Antibody Fv design against a bacterial maturase

The target is a bacterial maturase, or possibly one domain of it. The site is a mostly helical surface where basic side chains sit among exposed aromatic ones.

Target sequence: MKRRTSRQKYRASLANFRVWSKENRNLPLRLLFGKLNSKLHGYYNYYGLRFNSKSLWDFLYQVERILFKWINSRSQKKSYNWKGFKQLLEEFKVPRPRIAANF

Starting Fv: VH: QVQLVQSGGGVVQPRRSLRLSCAASGFTFSDYDMHWVRQAPGKGLEWVAVIWFNGSEKYYADSVKGRFTVSRDNSKNTLYLQMNSLRAEDTSVYYCAREADLDDDSDTFINGLDTWGQGTLVTVSS VL: QPVLTQPPSASGSPGQRVTISCSGSSSNIGGFMVNWYQQLPGTAPKLLIYSDDDRLSGVPDRFSGSKSGTSASLAISGLQSEDEAVYYCAARDYDMPPAFVFGGGTKLTVL

Structure prediction before any mutation:
């Protein structure tokens, strides 16, 4: 039985996240971020649990950019700049790997 | 088909200004981050600037910061680079490029610059 | 000046395999995916390899990418005269993730 490479799994995870974000972008923000946080915990458990891992920088950056784009494509809803969006992530305690000034 | 068509280059004296344009077609321009990349004659590629899909964020290479301004008009599907206080070392072919990793295509997640304009030459000389 | 280091040139005979290296740091290649661009003479660059090892549609399978640690490689097997070009690696960097940093380019000559 062939296992996907970690890059194939990474790309599949981002593609699935894009579809999820499109389908869920209109949820109330508390519910949206509750579901997001569950998905991120599941991803971290599946791919390794080190929030300070260098390889997770690209994944989290891409996840944040994908969600930012879909949240800002909502008709009839508030649009955010990146600073405001990052404040939402902090408000809802989105799990993050450590950014590696420490590497 | 996805296309970026550039204009606005030319020969200009030092300390003068020039504005480059990059017209997009074949895709929803307002969904994509856009970049400028330059290449001095006989030299390699140098990243210059990015502007995010909605215009909310702009980032610049240190070599151009304070002198160049990237902008976009999503109603005209056009990307711009305003180049002020030009120097001889700004002489380059300037490319606009589309970043693809925010596309709607769920089966393809490309993390790079997937479409480039044809390039426009800017020559800064006395 | 280029953040990523590439050999300035490489060469091979038709049918042979050539490898082009790209050396970075933990802040770029170590944490972000690598892309490769091909620039044929007199043309704009075009994306060849993305996400370390995936070929863009239409790119022959004799082009392959790989990454280990803070270094990446582009391999070209079955070398053909049309492969003569300059090849650039690129990646994001955590100092400014929206940007891309480029290697200095490797001019490939087909002998």
């Amino acid at each position: 039985m062939k296992r996907r490479t970690s890059r194939q799994k990474y790309r599949a995870s981002l593609a699935n996240f894009r579809v999820w974000s499109k389908e869920n972008r209109n949820l109330p923000l508390r519910l949206l971020f509750g579901k997001l946080n569950s998905k991120l915990h599941g991803y971290y458990n599946y791919y390794g649990l080190r929030f300070n891992s260098k390889s997770l920088w690209d994944f989290l950056y891409q996840v944040e950019r994908i969600l930012f784009k879909w949240i800002n494509s909502r008709s009839q809803k508030k649009s955010y700049n990146w600073k405001g969006f990052k404040q939402l992530l902090e408000e809802f305690k989105v799990p993050r790997p450590r950014i590696a000034a420490n590497f | 088909q996805v296309q970026l068509v550039q204009s606005g280059g030319g020969v200009v004296q030092p300390r003068r200004s020039l504005r480059l344009s990059c017209a997009a077609s074949g895709f929803t321009f307002s969904d994509y981050d856009m970049h400028w990349v330059r290449q001095a004659p006989g030299k390699g590629l140098e990243w210059v600037a990015v502007i995010w899909f909605n215009g909310s964020e702009k980032y610049y290479a240190d070599s151009v910061k304070g002198r160049f301004t990237v902008s976009r008009d999503n109603s005209k599907n056009t990307l711009y680079l305003q180049m002020n206080s030009l120097r001889a070392e700004d002489t380059s072919v300037y490319y606009c490029a589309r970043e693809a990793d925010l596309d709607d295509d769920s089966d393809t997640f490309i993390n790079g610059l997937d479409t480039w304009g044809q390039g426009t030459l800017v020559t800064v000389s006395s | 000046q280029p953040v990523l280091t590439q050999p300035p040139s490489a060469s091979g005979s038709p049918g042979q395999r050539v490898t082009i290296s790209c050396s970075g740091s933990s802040s770029n290649i170590g944490g972000f995916m690598v892309n490769w661009y091909q620039q044929l003479p007199g043309t704009a660059p075009k994306l060849l390899i993305y996400s370390d090892d995936d070929r863009l549609s239409g790119v022959p399978d004799r082009f392959s990418g790989s990454k280990s640690g803070t270094s990446a490689s582009l391999a070209i097997s079955g070398l053909q005269s049309e492969d003569e070009a300059v090849y650039y690696c690129a990646a994001r960097d955590y100092d400014m993730p929206p940007a891309f940093v480029f290697g200095g380019g490797t001019k490939l000559t087909v002998l």

All structures and binding outcomes here are computed, not measured. Binder residues carry H: or L: for the heavy or light chain, target residues have no prefix, and numbering is sequential along each chain. Each mutant is compared with the parent sequence, the best design so far.

The first mutation is H:L102R, in CDR-H3. The leucine has no assignable contacts, because the starting Fv cannot be placed reliably on the target. Predicted binding rises sharply, and the mutant becomes the parent sequence. The arginine lies against R18 despite their like charges, a contact that does not readily explain the gain.

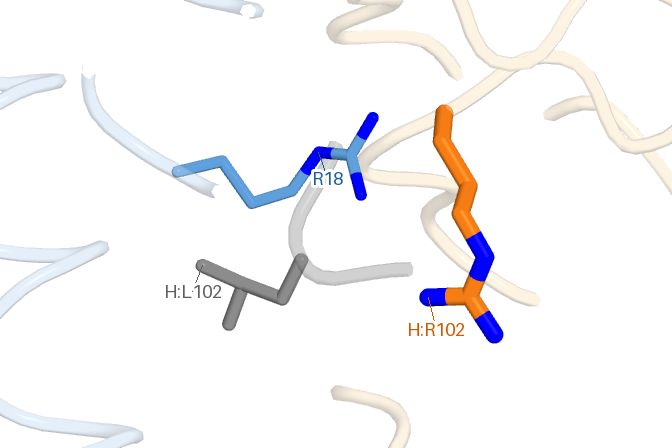
H:L102R near target R18, with the old binder laid onto the new pose; close-ups show the old side chain in gray, the new one in orange and target residues in blue. Each close-up shows one of several predicted models, with close polar atoms joined by dashes; the text counts only contacts that most of the models share.

H:W52F/F53P/E57D alters CDR-H2. H:W52 rests against R65, F68 and W82, H:F53 touches F68 and K69, and H:E57 contacts W82 and hydrogen-bonds to its backbone. Modelled affinity improves, and all three mutations are carried forward. H:F52 keeps the same partners, H:P53 only grazes R65, and H:D57 holds W82 while adding N81. The pose shifts: H:Y59 reaches W82, H:D31 and H:D101 lose their bonds to K69, and H:R102 hydrogen-bonds to Q62, its charge now near R65 instead of R18. Smaller side chains may let the loop seat better, though this mutant cannot apportion the credit.

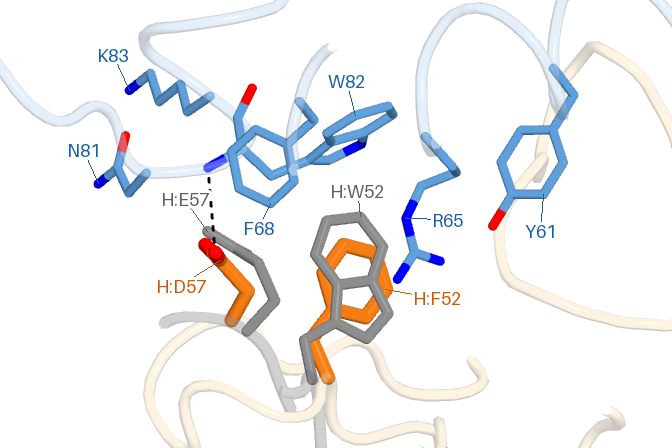
H:W52F/E57D with target Y61, R65, F68, N81, W82 and K83.

In H:Y59M/L:F32Y, the outgoing CDR-H2 tyrosine lies on W82, and the CDR-L1 phenylalanine on W57 and D58. Computed affinity goes up, and both mutations join the parent sequence. The new residues keep those partners, and L:P98 now meets Y61. A subtly better fit is plausible, but either mutation could be responsible.

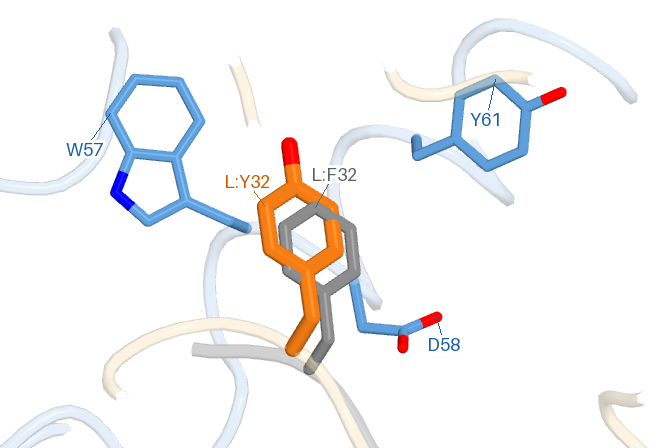
L:F32Y with target W57, D58 and Y61.

H:F52W restores tryptophan where phenylalanine contacts R65, F68 and W82. Predicted binding comes out far weaker than for the parent sequence, which stays. Tryptophan touches the same residues, but H:R102 loses its hold on Q62 and R65, while H:D101 gains a salt bridge to R18. The larger ring probably changes how the heavy chain seats, at a cost to CDR-H3.

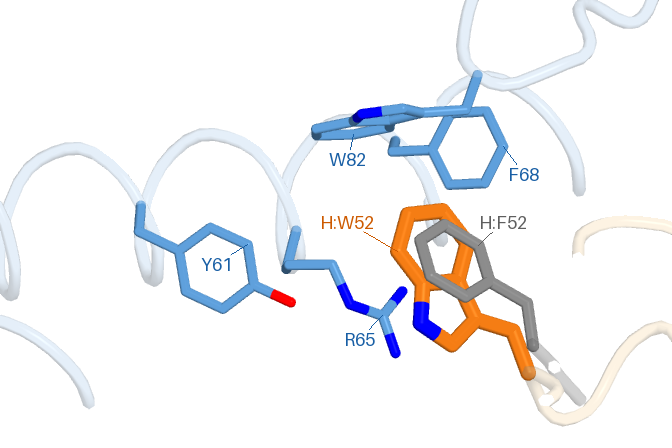
H:F52W with target Y61, R65, F68 and W82.

H:N111Y/L:R92H/L:Y94L changes both CDR3 loops. H:N111 hydrogen-bonds to D58 and Q62, L:R92 lies against Y61, and L:Y94 touches W57 and I99. This mutant is expected to bind far less avidly than the parent sequence and is dropped. It has no dependable pose. Crowding at the polar H:111 position or poorer packing by CDR-L3 could each contribute.

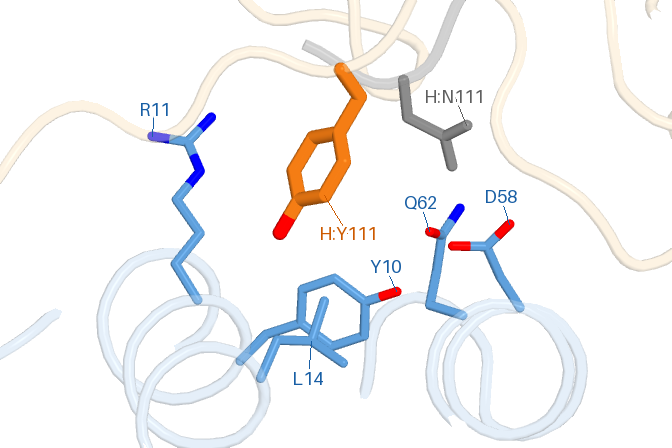
H:N111Y with target Y10, R11, L14, D58 and Q62.

L:R92I alone replaces the CDR-L3 arginine that contacts Y61. The model suggests that this leaves affinity much lower than before, so the arginine stays. The Fv can no longer be placed with confidence. A long arginine with a flat, charged tip can lie along an aromatic ring, which short, branched isoleucine may be unable to mimic.

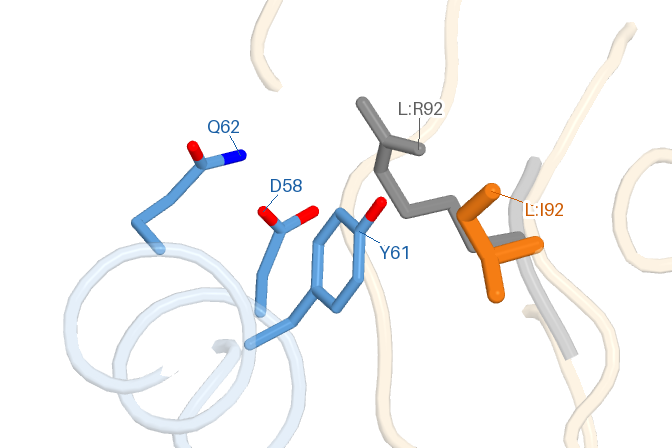
L:R92I laid onto the earlier pose, with target D58, Y61 and Q62.

L:G30T adds a side chain in CDR-L1, where the glycine backbone hydrogen-bonds to S53. Binding holds about steady, per the model, and the parent sequence is retained. Threonine loses that bond and only brushes S53, K54 and S55, suggesting that this position contributes little.

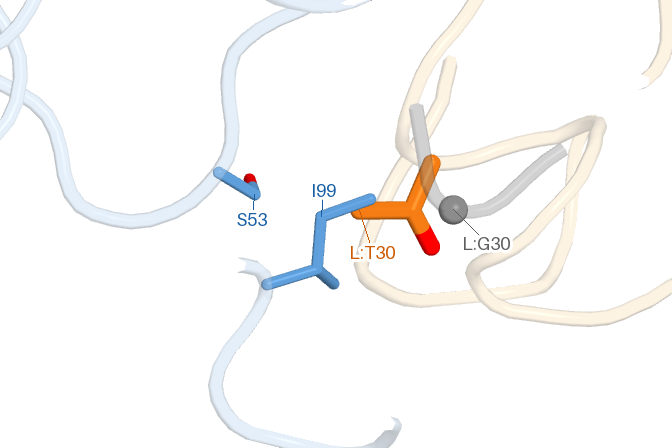
L:G30T with target S53 and I99.

H:D107I/L:Y32W/L:R92P spans CDR-H3, CDR-L1 and CDR-L3. The H:D107 backbone bonds to R11, L:Y32 covers W57 and D58, and L:R92 contacts Y61. Predicted affinity worsens greatly, and none of the mutations is kept. No trustworthy pose emerges. Losing L:R92 may be enough, given the isoleucine result, but the other mutations could add to the damage.

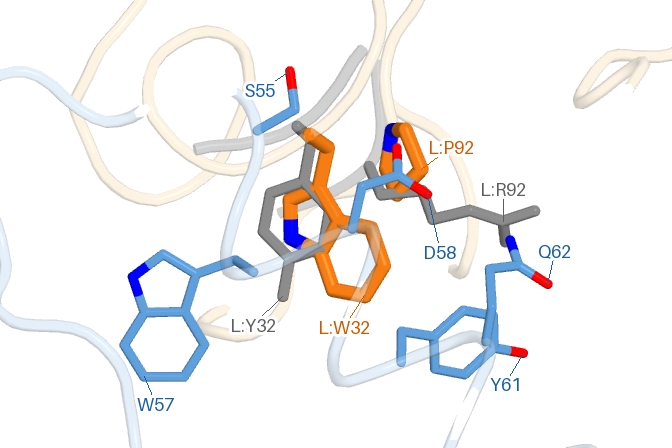
L:Y32W/R92P laid onto the earlier pose, with target S55, W57, D58, Y61 and Q62.

L:Y32M puts a flexible side chain in place of the ring lying on W57 and D58. Computed affinity goes far down, and tyrosine is retained. Methionine reaches both residues, and L:Y50 gains a hydrogen bond to R11, but H:R102 loses contact with Q62, R65 and I66. A rigid ring here may help set the orientation of the whole Fv.

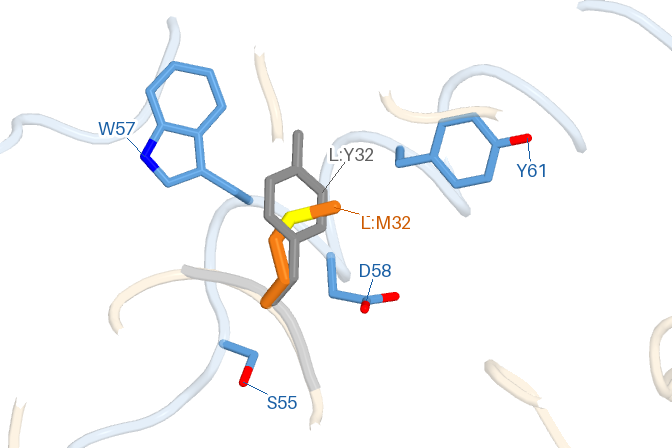
L:Y32M with target S55, W57, D58 and Y61.

H:F52V/D107S replaces the ring against R65, F68 and W82, along with the aspartate whose backbone bonds to R11. Modelled binding comes out far weaker than for the parent sequence, and the pair is discarded. The pose is uncertain. Serine could in principle keep a backbone bond, so valine underfilling the aromatic patch seems the likelier cause, although it is not tested alone.

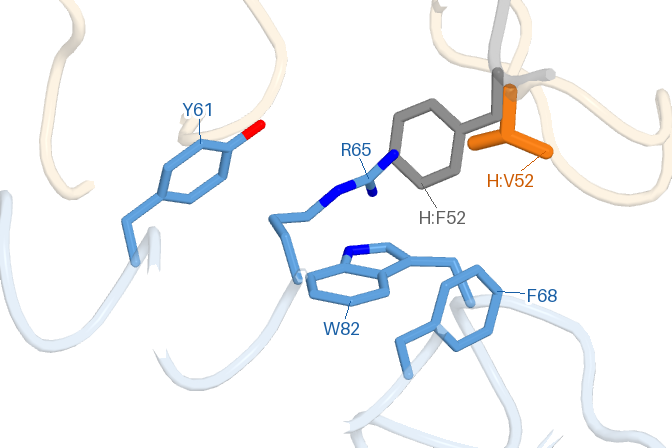
H:F52V with target Y61, R65, F68 and W82.

In H:D57Q/L:Y32I, the outgoing aspartate touches N81 and W82 and bonds to the W82 backbone, while the tyrosine rests on W57 and D58. The mutant is predicted to bind much less avidly, so the parent sequence stands. Its contacts cannot be read reliably. Loss of the L:32 ring would fit the methionine result, but the longer, neutral glutamine may also matter.

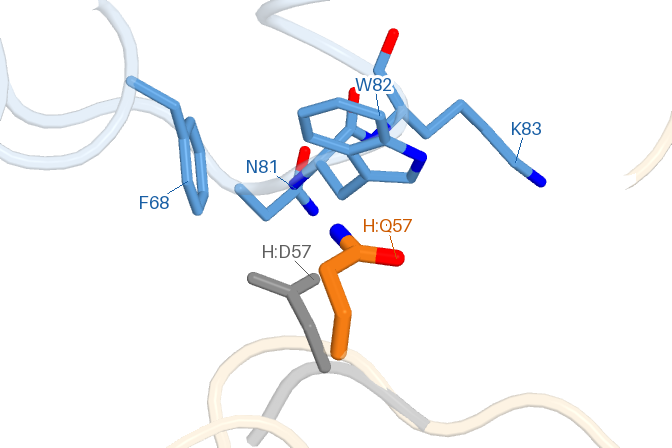
H:D57Q laid onto the earlier pose, with target F68, N81, W82 and K83.

H:F52T/L:M33Y changes the ring on R65, F68 and W82 together with a CDR-L1 methionine, which touches Y10, S55 and D58 and bonds to D58 through its backbone. The model puts affinity far lower than before, and neither mutation is adopted. It finds no convincing placement. Threonine may be too small and polar for its patch, or tyrosine too bulky for the methionine's space.

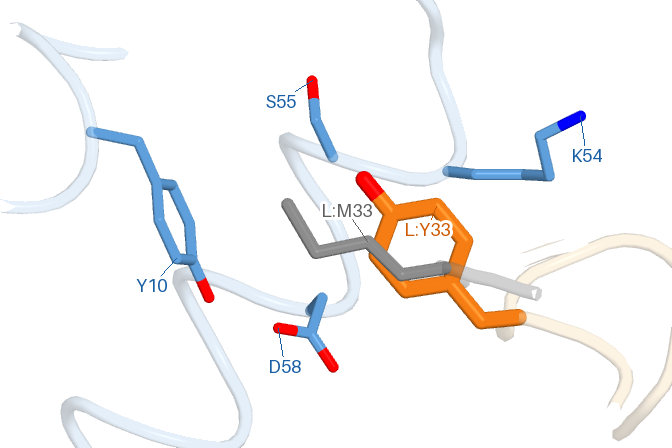
L:M33Y with target Y10, K54, S55 and D58.

H:F109N/L:Y94Q makes two aromatic positions polar. H:F109, in CDR-H3, only skims Y10, R11, L14 and Q62, while L:Y94 contacts W57 and I99. Predicted binding holds roughly level, and the parent sequence is unchanged. H:N109 lies against R11 and hydrogen-bonds to R18, and L:Q94 keeps W57. The H:T108 backbone gains a bond to R11, L:K67 switches from S55 to the K54 backbone, and H:N111 loses its bond to Q62. Gains and losses appear to cancel.

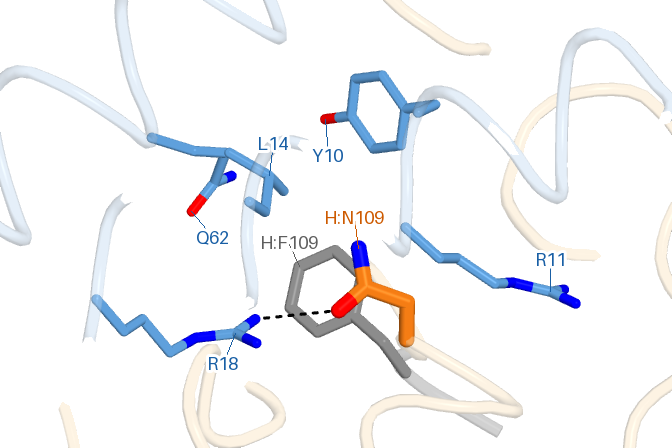
H:F109N with target Y10, R11, L14, R18 and Q62.

H:D57N/H:R102E/L:G30D changes charge in three loops. H:D57 holds N81 and W82, and the L:G30 backbone bonds to S53. H:R102 lies along R65 and I66, bonding to Q62 and, through its backbone, to R18. Modelled affinity worsens markedly, and the mutant is set aside. H:N57 keeps its contacts, and L:D30 grazes K54, S55 and A100. H:E102 trades the arginine's contacts for a salt bridge to R18, while H:D103 stops packing against K69 and the backbones of H:D104 and H:D107 release R18 and R11. Glutamate may pull CDR-H3 out of place despite its complementary charge, though its effect is not isolated.

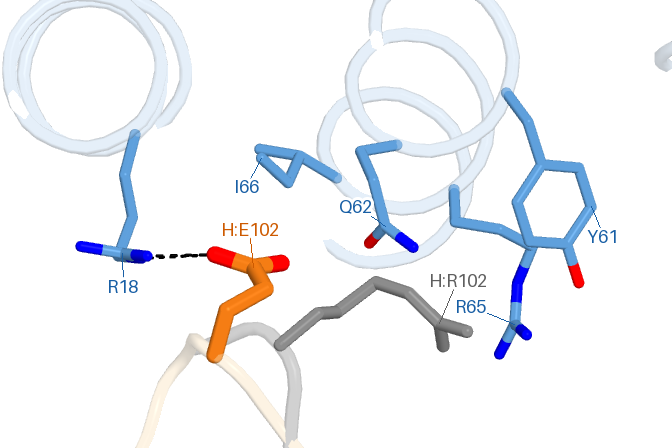
H:R102E with target R18, Y61, Q62, R65 and I66.

L:Y50D/D54A replaces a framework tyrosine that just reaches R11 and a CDR-L2 aspartate that forms salt bridges with R7 and R11. Computed affinity is essentially flat, so the parent sequence is kept. L:D50 makes no consistent contact, and L:A54 still touches R7 without the bridges. H:F109 gains packing and a backbone bond to R11, while H:N111 loses its bond to Q62. The bridges may be worth little, or the new contacts may compensate.

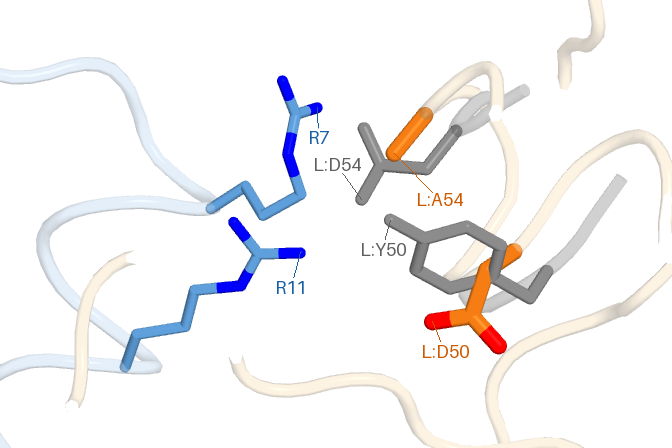
L:Y50D/D54A with target R7 and R11.

The best design overall carries H:W52F/F53P/E57D/Y59M/L102R and L:F32Y. It has a confidently modelled interface and is predicted to bind far better than the starting Fv.

Final Fv: VH: QVQLVQSGGGVVQPRRSLRLSCAASGFTFSDYDMHWVRQAPGKGLEWVAVIFPNGSDKMYADSVKGRFTVSRDNSKNTLYLQMNSLRAEDTSVYYCAREADRDDDSDTFINGLDTWGQGTLVTVSS VL: QPVLTQPPSASGSPGQRVTISCSGSSSNIGGYMVNWYQQLPGTAPKLLIYSDDDRLSGVPDRFSGSKSGTSASLAISGLQSEDEAVYYCAARDYDMPPAFVFGGGTKLTVL

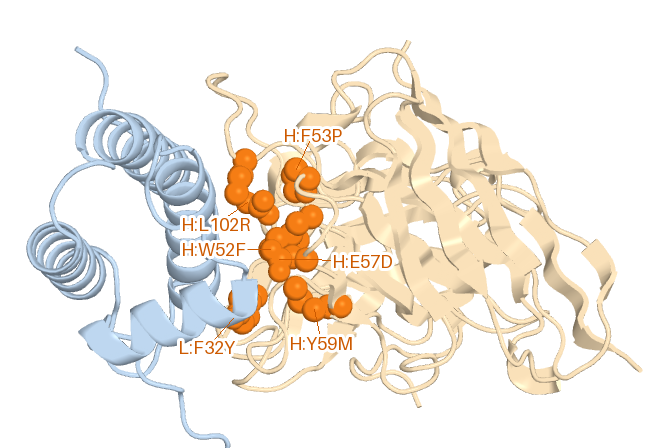
The final complex, with the target in pale blue, the binder in pale orange and side chains that differ from the start as orange spheres.

On the heavy chain, the predictions favor phenylalanine at H:52 against R65, F68 and W82, with H:D57 and H:M59 also holding W82. They favor arginine at H:102, long enough to reach Q62 and lie along R65 and I66 despite the nearby positive charge. Around it, H:D33 and H:D103 pair with R65 and K69, and the CDR-H3 backbone bonds to R11 and R18. On the light chain, they favor a tyrosine-sized ring at L:32 over W57 and D58, and arginine at L:92 against Y61. L:30, L:50, L:54, L:94 and H:109 appear tolerant of the substitutions in the neutral mutants. The predictions argue directly against tryptophan at H:52, methionine at L:32 and isoleucine at L:92. Less directly, they argue against small side chains at H:52 and against making H:102 acidic simply because the target is basic.